Scientist: The target is ribulose-phosphate 3-epimerase from Campylobacter: MIDKKFSASMVCSSFVDLKETIEILNSNVHLFHIDMMDNHFVYNLGLSYDQINEIRTFSRLPFDFHIMMNDPCKVIERDIIKSGDMVSIHMDSVFNFTEIAEKIKGIGAKVLLAINPLSPTKSIELVYDLIDGVNYLTVNPGYASQTQLSIAQEQAKNIGILLSKYENKDFIFEVDGNMSLKNIEIFSKFGANHFVLGTSSIFPNHCLDKERLAQLTNL

The starting design is a 63-residue minibinder: MFERFRRLDAEEVRLMERYLRRYGEEPNAPVYANYLAAKRQYREYGDLSLFEENIAFLRRALA

Predicted structure:
Amino acid sequence: MIDKKFSASMVCSSFVDLKETIEILNSNVHLFHIDMMDNHFVYNLGLSYDQINEIRTFSRLPFDFHIMMNDPCKVIERDIIKSGDMVSIHMDSVFNFTEIAEKIKGIGAKVLLAINPLSPTKSIELVYDLIDGVNYLTVNPGYASQTQLSIAQEQAKNIGILLSKYENKDFIFEVDGNMSLKNIEIFSKFGANHFVLGTSSIFPNHCLDKERLAQLTNL
Amino acid sequence: MFERFRRLDAEEVRLMERYLRRYGEEPNAPVYANYLAAKRQYREYGDLSLFEENIAFLRRALA
């Protein structure tokens, strides 16, 4: 049985109840998932630096950053990322992945390779020694209200097989996109061990659902 | 323009899903690279012609 870690997607929550939401999540999940978007790399905007800093002041958990921005080094330079955090970076968002991976590790944070649903999984092999995990997206990033691509389960299964060749039980296999409680169980069987919780699970209609949150303990 | 981008992006993704399933990851790798190039062309120049070329290729390959 794989021990599951849960990351709560803060962009999916209602900002008018944010403090109460954070206080409940502090005792019920493992990370706060922070989507950063610049309306250039993807055609949407995510959480601002001020919003992220405010969430941090009420948080007792590490952050799980997903940076969907051109030039993600700008985020690193702002000291928004802290020791113990996780940071997912897209290969096509940077000129030099090695350089940004080393900078993130220098903070004491973990580096994950963000993988789009249809991207070749061989990119994992090319950078395996630089990363602490992968973040597989089951929907194309930046688009609201996307359904999970039909190939996502096959791709996640192939990633799980690929990762098993390295025999590293501490390696993070995170999955993001329509992670319902049912899908968490399905993707867990492929070797996924971290799950981003959004509107398909704990934030229906952008409101925290405490009953669904409690159900996570049964997974 | 943005709406047309969204439609072409979604169409290429749908066709690439079928291409990957039919031909596998190795033949799909250059197809995915062309998709990224089309996105960069739109992002930098507002030009959708690479999306249209990619879609035409995929339609022929899947016919």

Where does it sit?

Colleague: Every structure and binding outcome here is computed rather than measured. The binder's first helix runs along target Y43, Y143, L118 and the stretch from L149 to Q155. Its second helix meets the target segment from N116 to T121.

Scientist: Binder R6 grazes target Y143, and binder M16 rests on target L118. Does binding survive R6P with M16W intact?

Colleague: No, it is predicted to weaken sharply, with no reliable pose to inspect. Proline can disturb a helix and tryptophan may crowd L118, but either could be responsible.

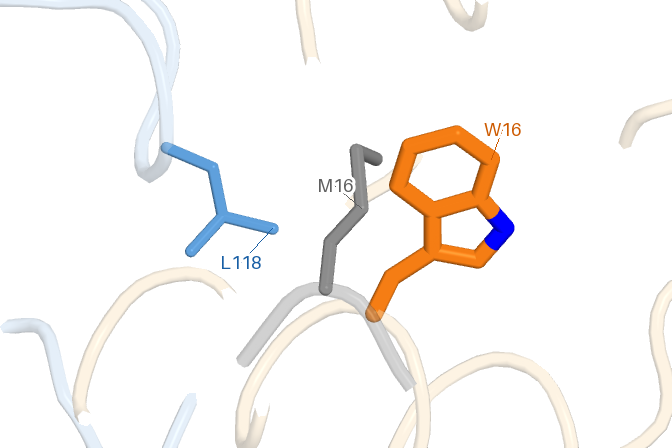
M16W is overlaid on the earlier pose by target L118, with the old side chain gray, the new one orange and the target blue. Each close-up shows one of several predicted models, with close polar atoms joined by dashes; some don't hold up in repeat predictions, and the text doesn't count them.

Scientist: Binder F2 touches target Y43, and binder V13 target L149. Binder Y32 hydrogen-bonds to target N116 and covers L118, S119 and P120. Do F2A, V13I and Y32Q make the association less stable?

Colleague: Yes, far less stable in the prediction. Removing two aromatic rings plausibly costs packing surface.

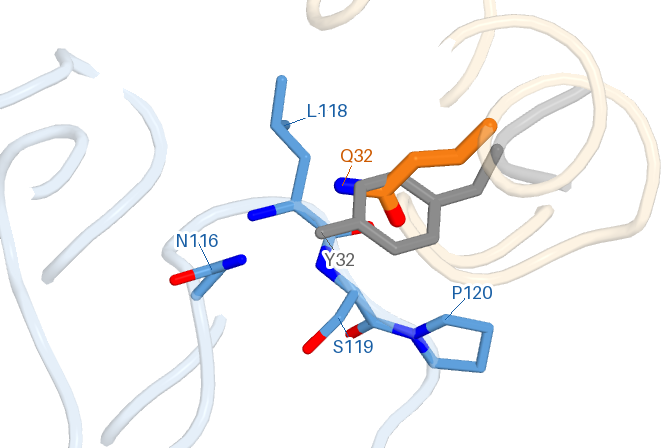
Y32Q is overlaid by target N116, L118, S119 and P120.

Scientist: V13L, M16V and L20V change binder residues lying against target L149, L118, I151 and Q155. Should this mutant bind worse than the running best?

Colleague: Yes, it is expected to bind much worse. Valine is shorter than methionine or leucine and less suited to helices, so the hydrophobic face may recede.

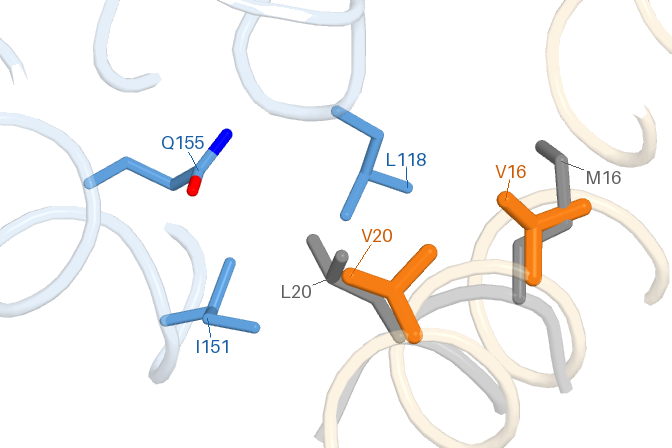
L20V and M16V are overlaid by target L118, I151 and Q155.

Scientist: Binder F2 meets target Y43, binder D9 hydrogen-bonds to target Y143, and binder V31 has no lasting contact. Are F2R, D9E and V31A expected to enhance or reduce affinity?

Colleague: They are expected to reduce it greatly. Glutamate keeps the charge but may overshoot the hydrogen bond, and the lost ring could also matter.

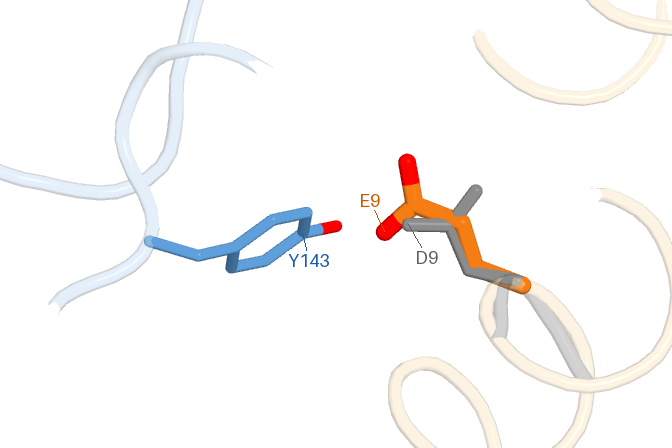
D9E is overlaid by target Y143.

Scientist: Binder F5 leans on target Y43, while binder E25 and Y32 hydrogen-bond to target T121 and N116, respectively. Could F5I, E25D and Y32F give a tighter hold?

Colleague: No, the predicted hold is far looser. Aspartate has less reach and phenylalanine lacks the hydroxyl, so both polar attachments may suffer.

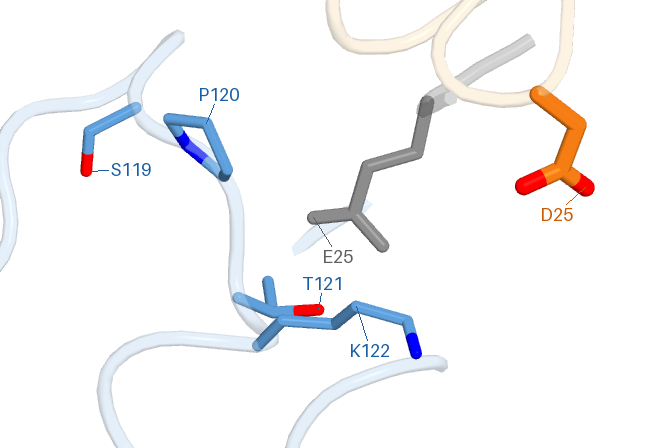
E25D is overlaid by target S119, P120, T121 and K122.

Scientist: Binder M16 contacts target L118, and binder R43 skims target H40, F41, Y43 and N70. Does the M16I, R43T mutant bind less or more avidly?

Colleague: Less avidly, as modelled, though the drop is milder than the preceding ones. Both new side chains branch near the backbone, which may strain their helices.

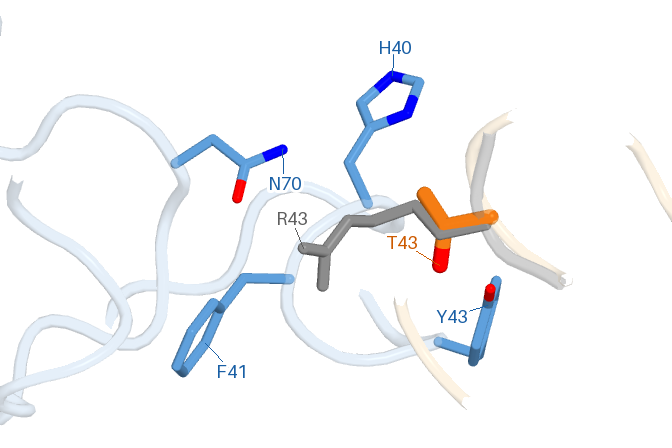
R43T is overlaid by target H40, F41, Y43 and N70.

Scientist: Binder Y35 only brushes target N140, and binder R43 has those same light contacts. Does binding survive Y35R with R43E?

Colleague: No, predicted binding weakens severely. Such faint contacts don't explain a loss this large.

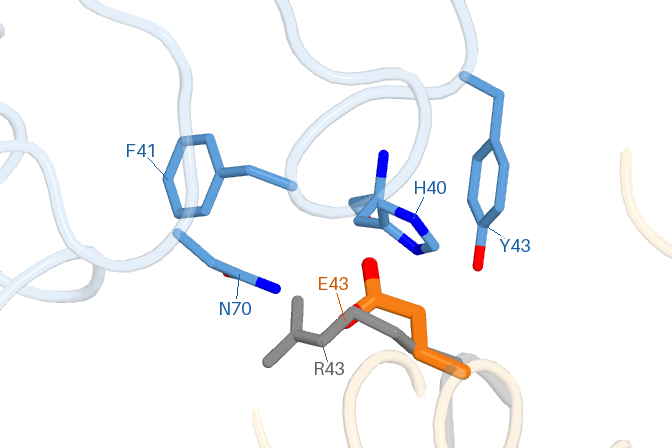
R43E is overlaid by target H40, F41, Y43 and N70.

Scientist: Binder E25 bonds to both backbone and side chain of target T121, and binder N28 just reaches target L118. Do E25D and N28Q destabilize the association?

Colleague: Yes, the computed association is much less stable. A second loss involving E25D suggests that glutamate's length matters, although neither mutant isolates it.

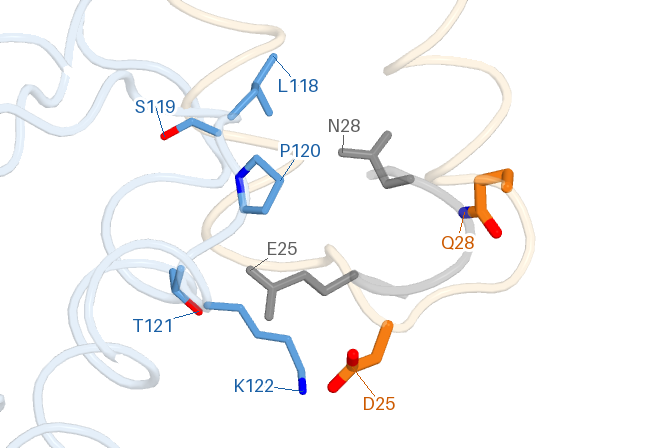
E25D and N28Q are overlaid by target L118, S119, P120, T121 and K122.

Scientist: Binder E3 and P27 have no persistent partners on the target, and binder A29 grazes target P120. Should E3R, P27A and A29V together bind worse than the running best?

Colleague: No, this mutant is predicted to bind better and becomes the running best. Binder V29 settles against target P120, while R3 and A27 remain unengaged. Elsewhere, binder R21 gains a hydrogen bond to target S150, binder N28 gains one to the target L118 backbone, and binder L36 meets target D92. Valine may fill a gap, and removing proline may steady the second helix, but their shares can't be separated.

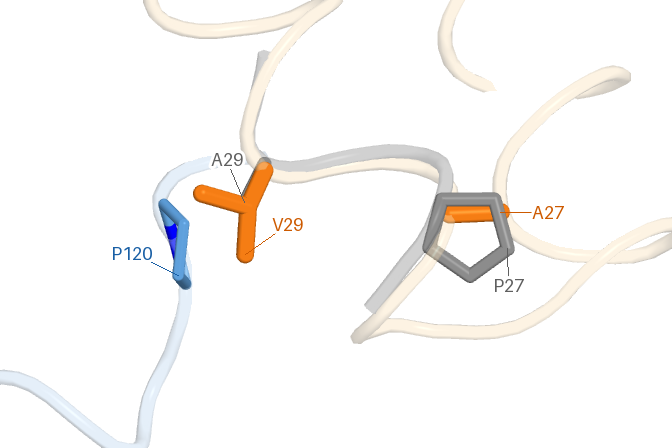
A29V and P27A are shown with target P120.

Scientist: On that new background, binder V13 touches target L149. Binder R21 engages target S150 and I151 and forms a salt bridge with E154, while binder Y32 spans target N116 and L118 to P120. Are V13M, R21W and Y32I affinity-enhancing or affinity-reducing?

Colleague: They are expected to be strongly reducing. Tryptophan cannot form the salt bridge, and isoleucine has neither tyrosine's flat face nor its hydroxyl, so several contacts may go at once.

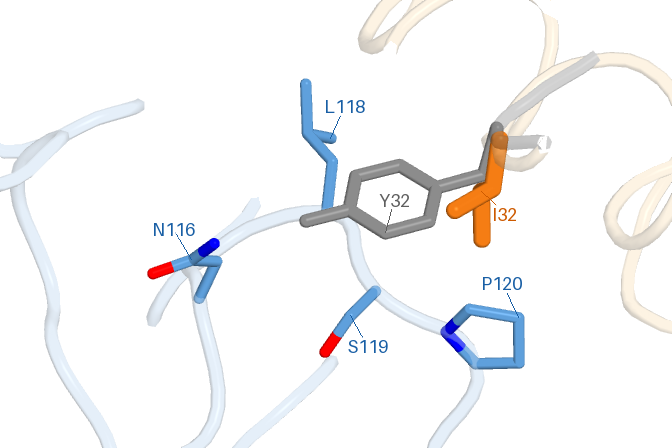
Y32I is overlaid by target N116, L118, S119 and P120.

Scientist: Binder F5 lies against target Y43, and binder A10 has no consistent contact. Could F5V with A10G tighten the hold?

Colleague: No, the modelled hold is much looser. Glycine may make the first helix too flexible, or valine may cover too little of Y43.

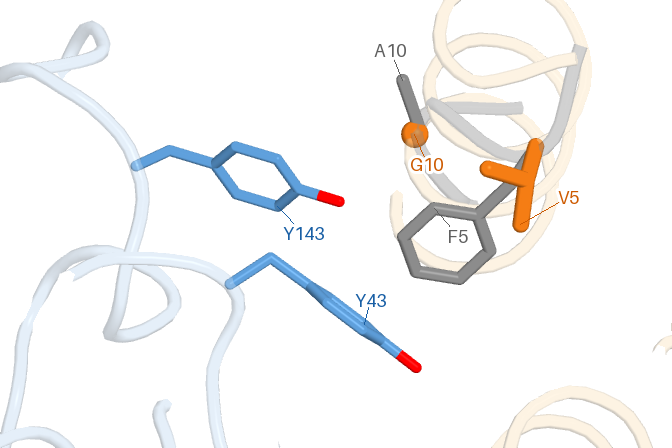
F5V and A10G are overlaid by target Y43 and Y143.

Scientist: Binder D9 now only skims target Y143. Binder E17 nestles among target L118, L149 and I151, hydrogen-bonding to S150 and the backbone of S150 and I151. Does the D9T, E17Q mutant bind less or more avidly?

Colleague: Far less avidly, by prediction. Glutamine swaps an accepting oxygen for a donor group, which may suit that backbone poorly, though D9T could contribute.

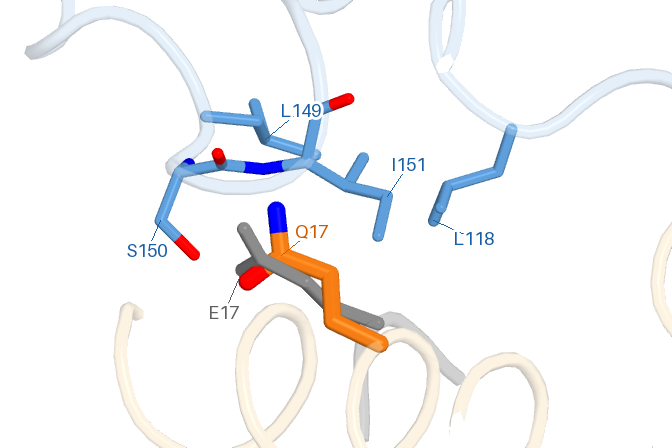
E17Q is overlaid by target L118, L149, S150 and I151.

Scientist: Binder F5 and V13 still rest on target Y43 and L149, respectively. Does binding survive F5V with V13L?

Colleague: Yes, and it is predicted to improve, so both are carried forward. Binder V5 keeps the Y43 contact, and binder L13 lies against target N140 and Y143. Binder F2 picks up target N39, binder R6 meets target Y43, and binder D9 hydrogen-bonds to that tyrosine. In exchange, binder L20, R21 and Y42 lose target Q155, E154 and Y43, respectively.

The first helix seems to reseat. Both replacements appear in earlier losing mutants, which casts suspicion on their companions there, especially A10G.

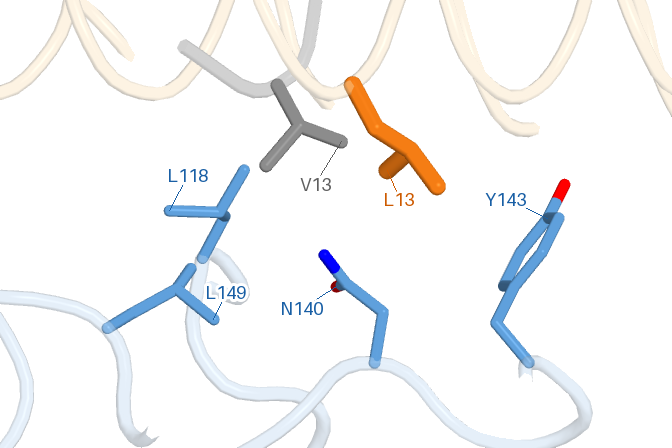
V13L is shown with target L118, N140, Y143 and L149.

Scientist: Binder E25 holds target P120 and T121, and binder L36 touches target D92. Do E25K and L36M make the association less stable?

Colleague: Yes, predicted stability falls steeply. Lysine's side chain cannot accept hydrogen bonds from T121, a likely cause, though methionine's part is unknown.

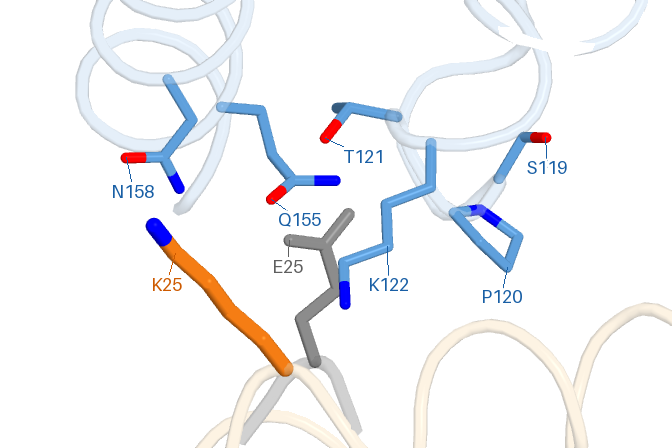
E25K is overlaid by target S119, P120, T121, K122, Q155 and N158.

Scientist: L13P and E25A alter the binder's contacts with target N140 and Y143, and with P120 and T121. Should this mutant bind worse than the running best?

Colleague: Yes, far worse in the prediction. Proline in mid-helix may introduce a kink, and alanine's side chain offers T121 no hydrogen bond.

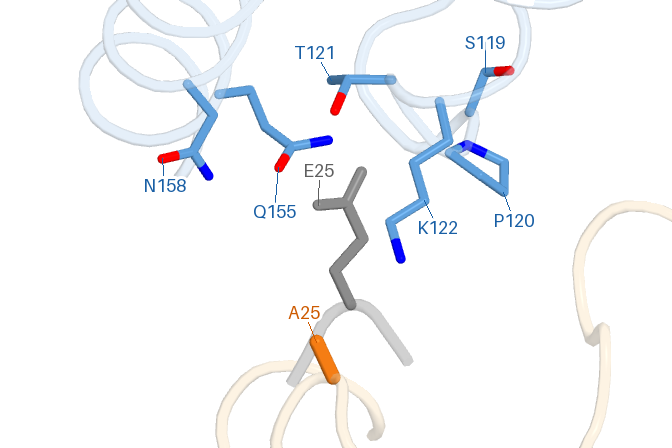
E25A is overlaid by target S119, P120, T121, K122, Q155 and N158.

Scientist: Binder V5 and D9 both press on target Y43, with D9 hydrogen-bonding to it. Are V5I and D9F expected to raise or lower affinity?

Colleague: They are expected to lower it greatly. Phenylalanine cannot keep that bond, and two larger side chains may crowd the tyrosine.

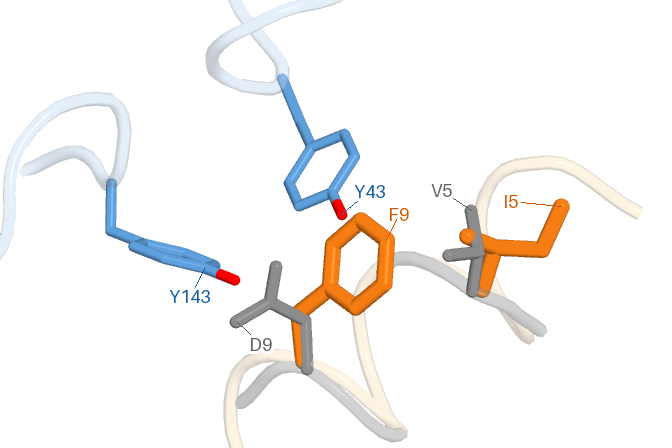
D9F and V5I are overlaid by target Y43 and Y143.

Scientist: Binder R6 now rests on target Y43. Could R6P alone give a tighter hold?

Colleague: Yes, the predicted hold is tighter, making this the running best. Binder P6 sits against target Y43, and its backbone hydrogen-bonds to target Y143. Binder R3 gains hydrogen bonds to target N39, while binder F2 leaves target N39 and Y43, and binder E25 stops touching target P120.

Proline is often tolerated near a helix's start, and its ring may suit the tyrosine's face. The earlier loss with R6P may therefore reflect M16W or the different background.

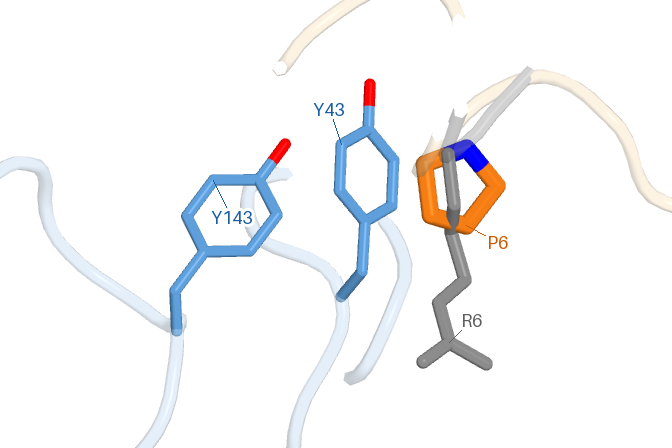
R6P is shown with target Y43 and Y143.

Scientist: Binder A10 now lies against target Y143 and hydrogen-bonds to it through the backbone. Does the A10G mutant bind less or more avidly?

Colleague: Much less avidly, as computed, with no dependable pose. Glycine retains the backbone atoms, so the methyl group probably matters for packing or helix stability. Helix stability would also fit the earlier loss, when A10 lacks this contact.

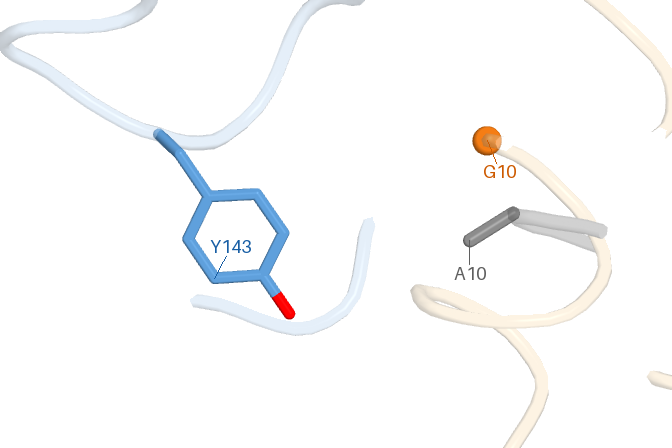
A10G is shown with target Y143.

Scientist: Which design is best overall?

Colleague: The one carrying E3R, F5V, R6P, V13L, P27A and A29V, which has a confidently modelled interface and is predicted to bind far better than the start: MFRRVPRLDAEELRLMERYLRRYGEEANVPVYANYLAAKRQYREYGDLSLFEENIAFLRRALA

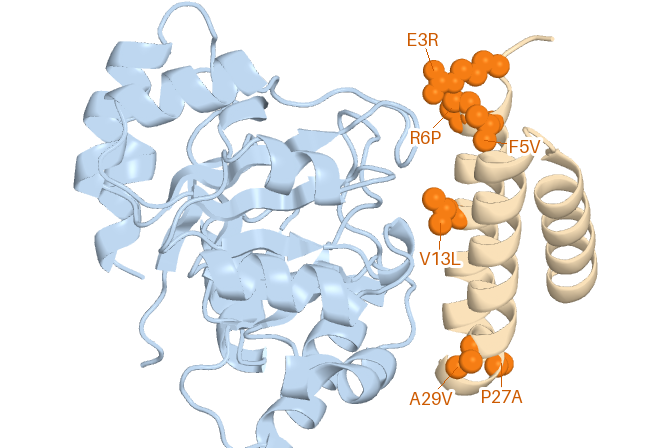
The final complex shows the target in pale blue and the binder in pale orange, with side chains changed from the start as orange spheres.

Scientist: What does this target want from a binder?

Colleague: Around target Y43, the predictions favor compact nonpolar side chains at binder positions 5 and 6 and a short hydrogen-bond acceptor, D9. Binder A10 fits against target Y143, and binder L13 reaches target N140. Glutamates at binder positions 17 and 25 supply hydrogen bonds to target S150 and T121. The target's L118 and P120 patch takes hydrophobic cover from binder L20, V29 and Y32, with the tyrosine also bonding to target N116.

The predictions most directly disfavor glycine at binder position 10. Mutants that shorten or neutralize those glutamates, reverse the charge at 25, replace D9, M16 or Y32, or put proline in mid-helix also fare poorly, though each of those changes comes with other replacements.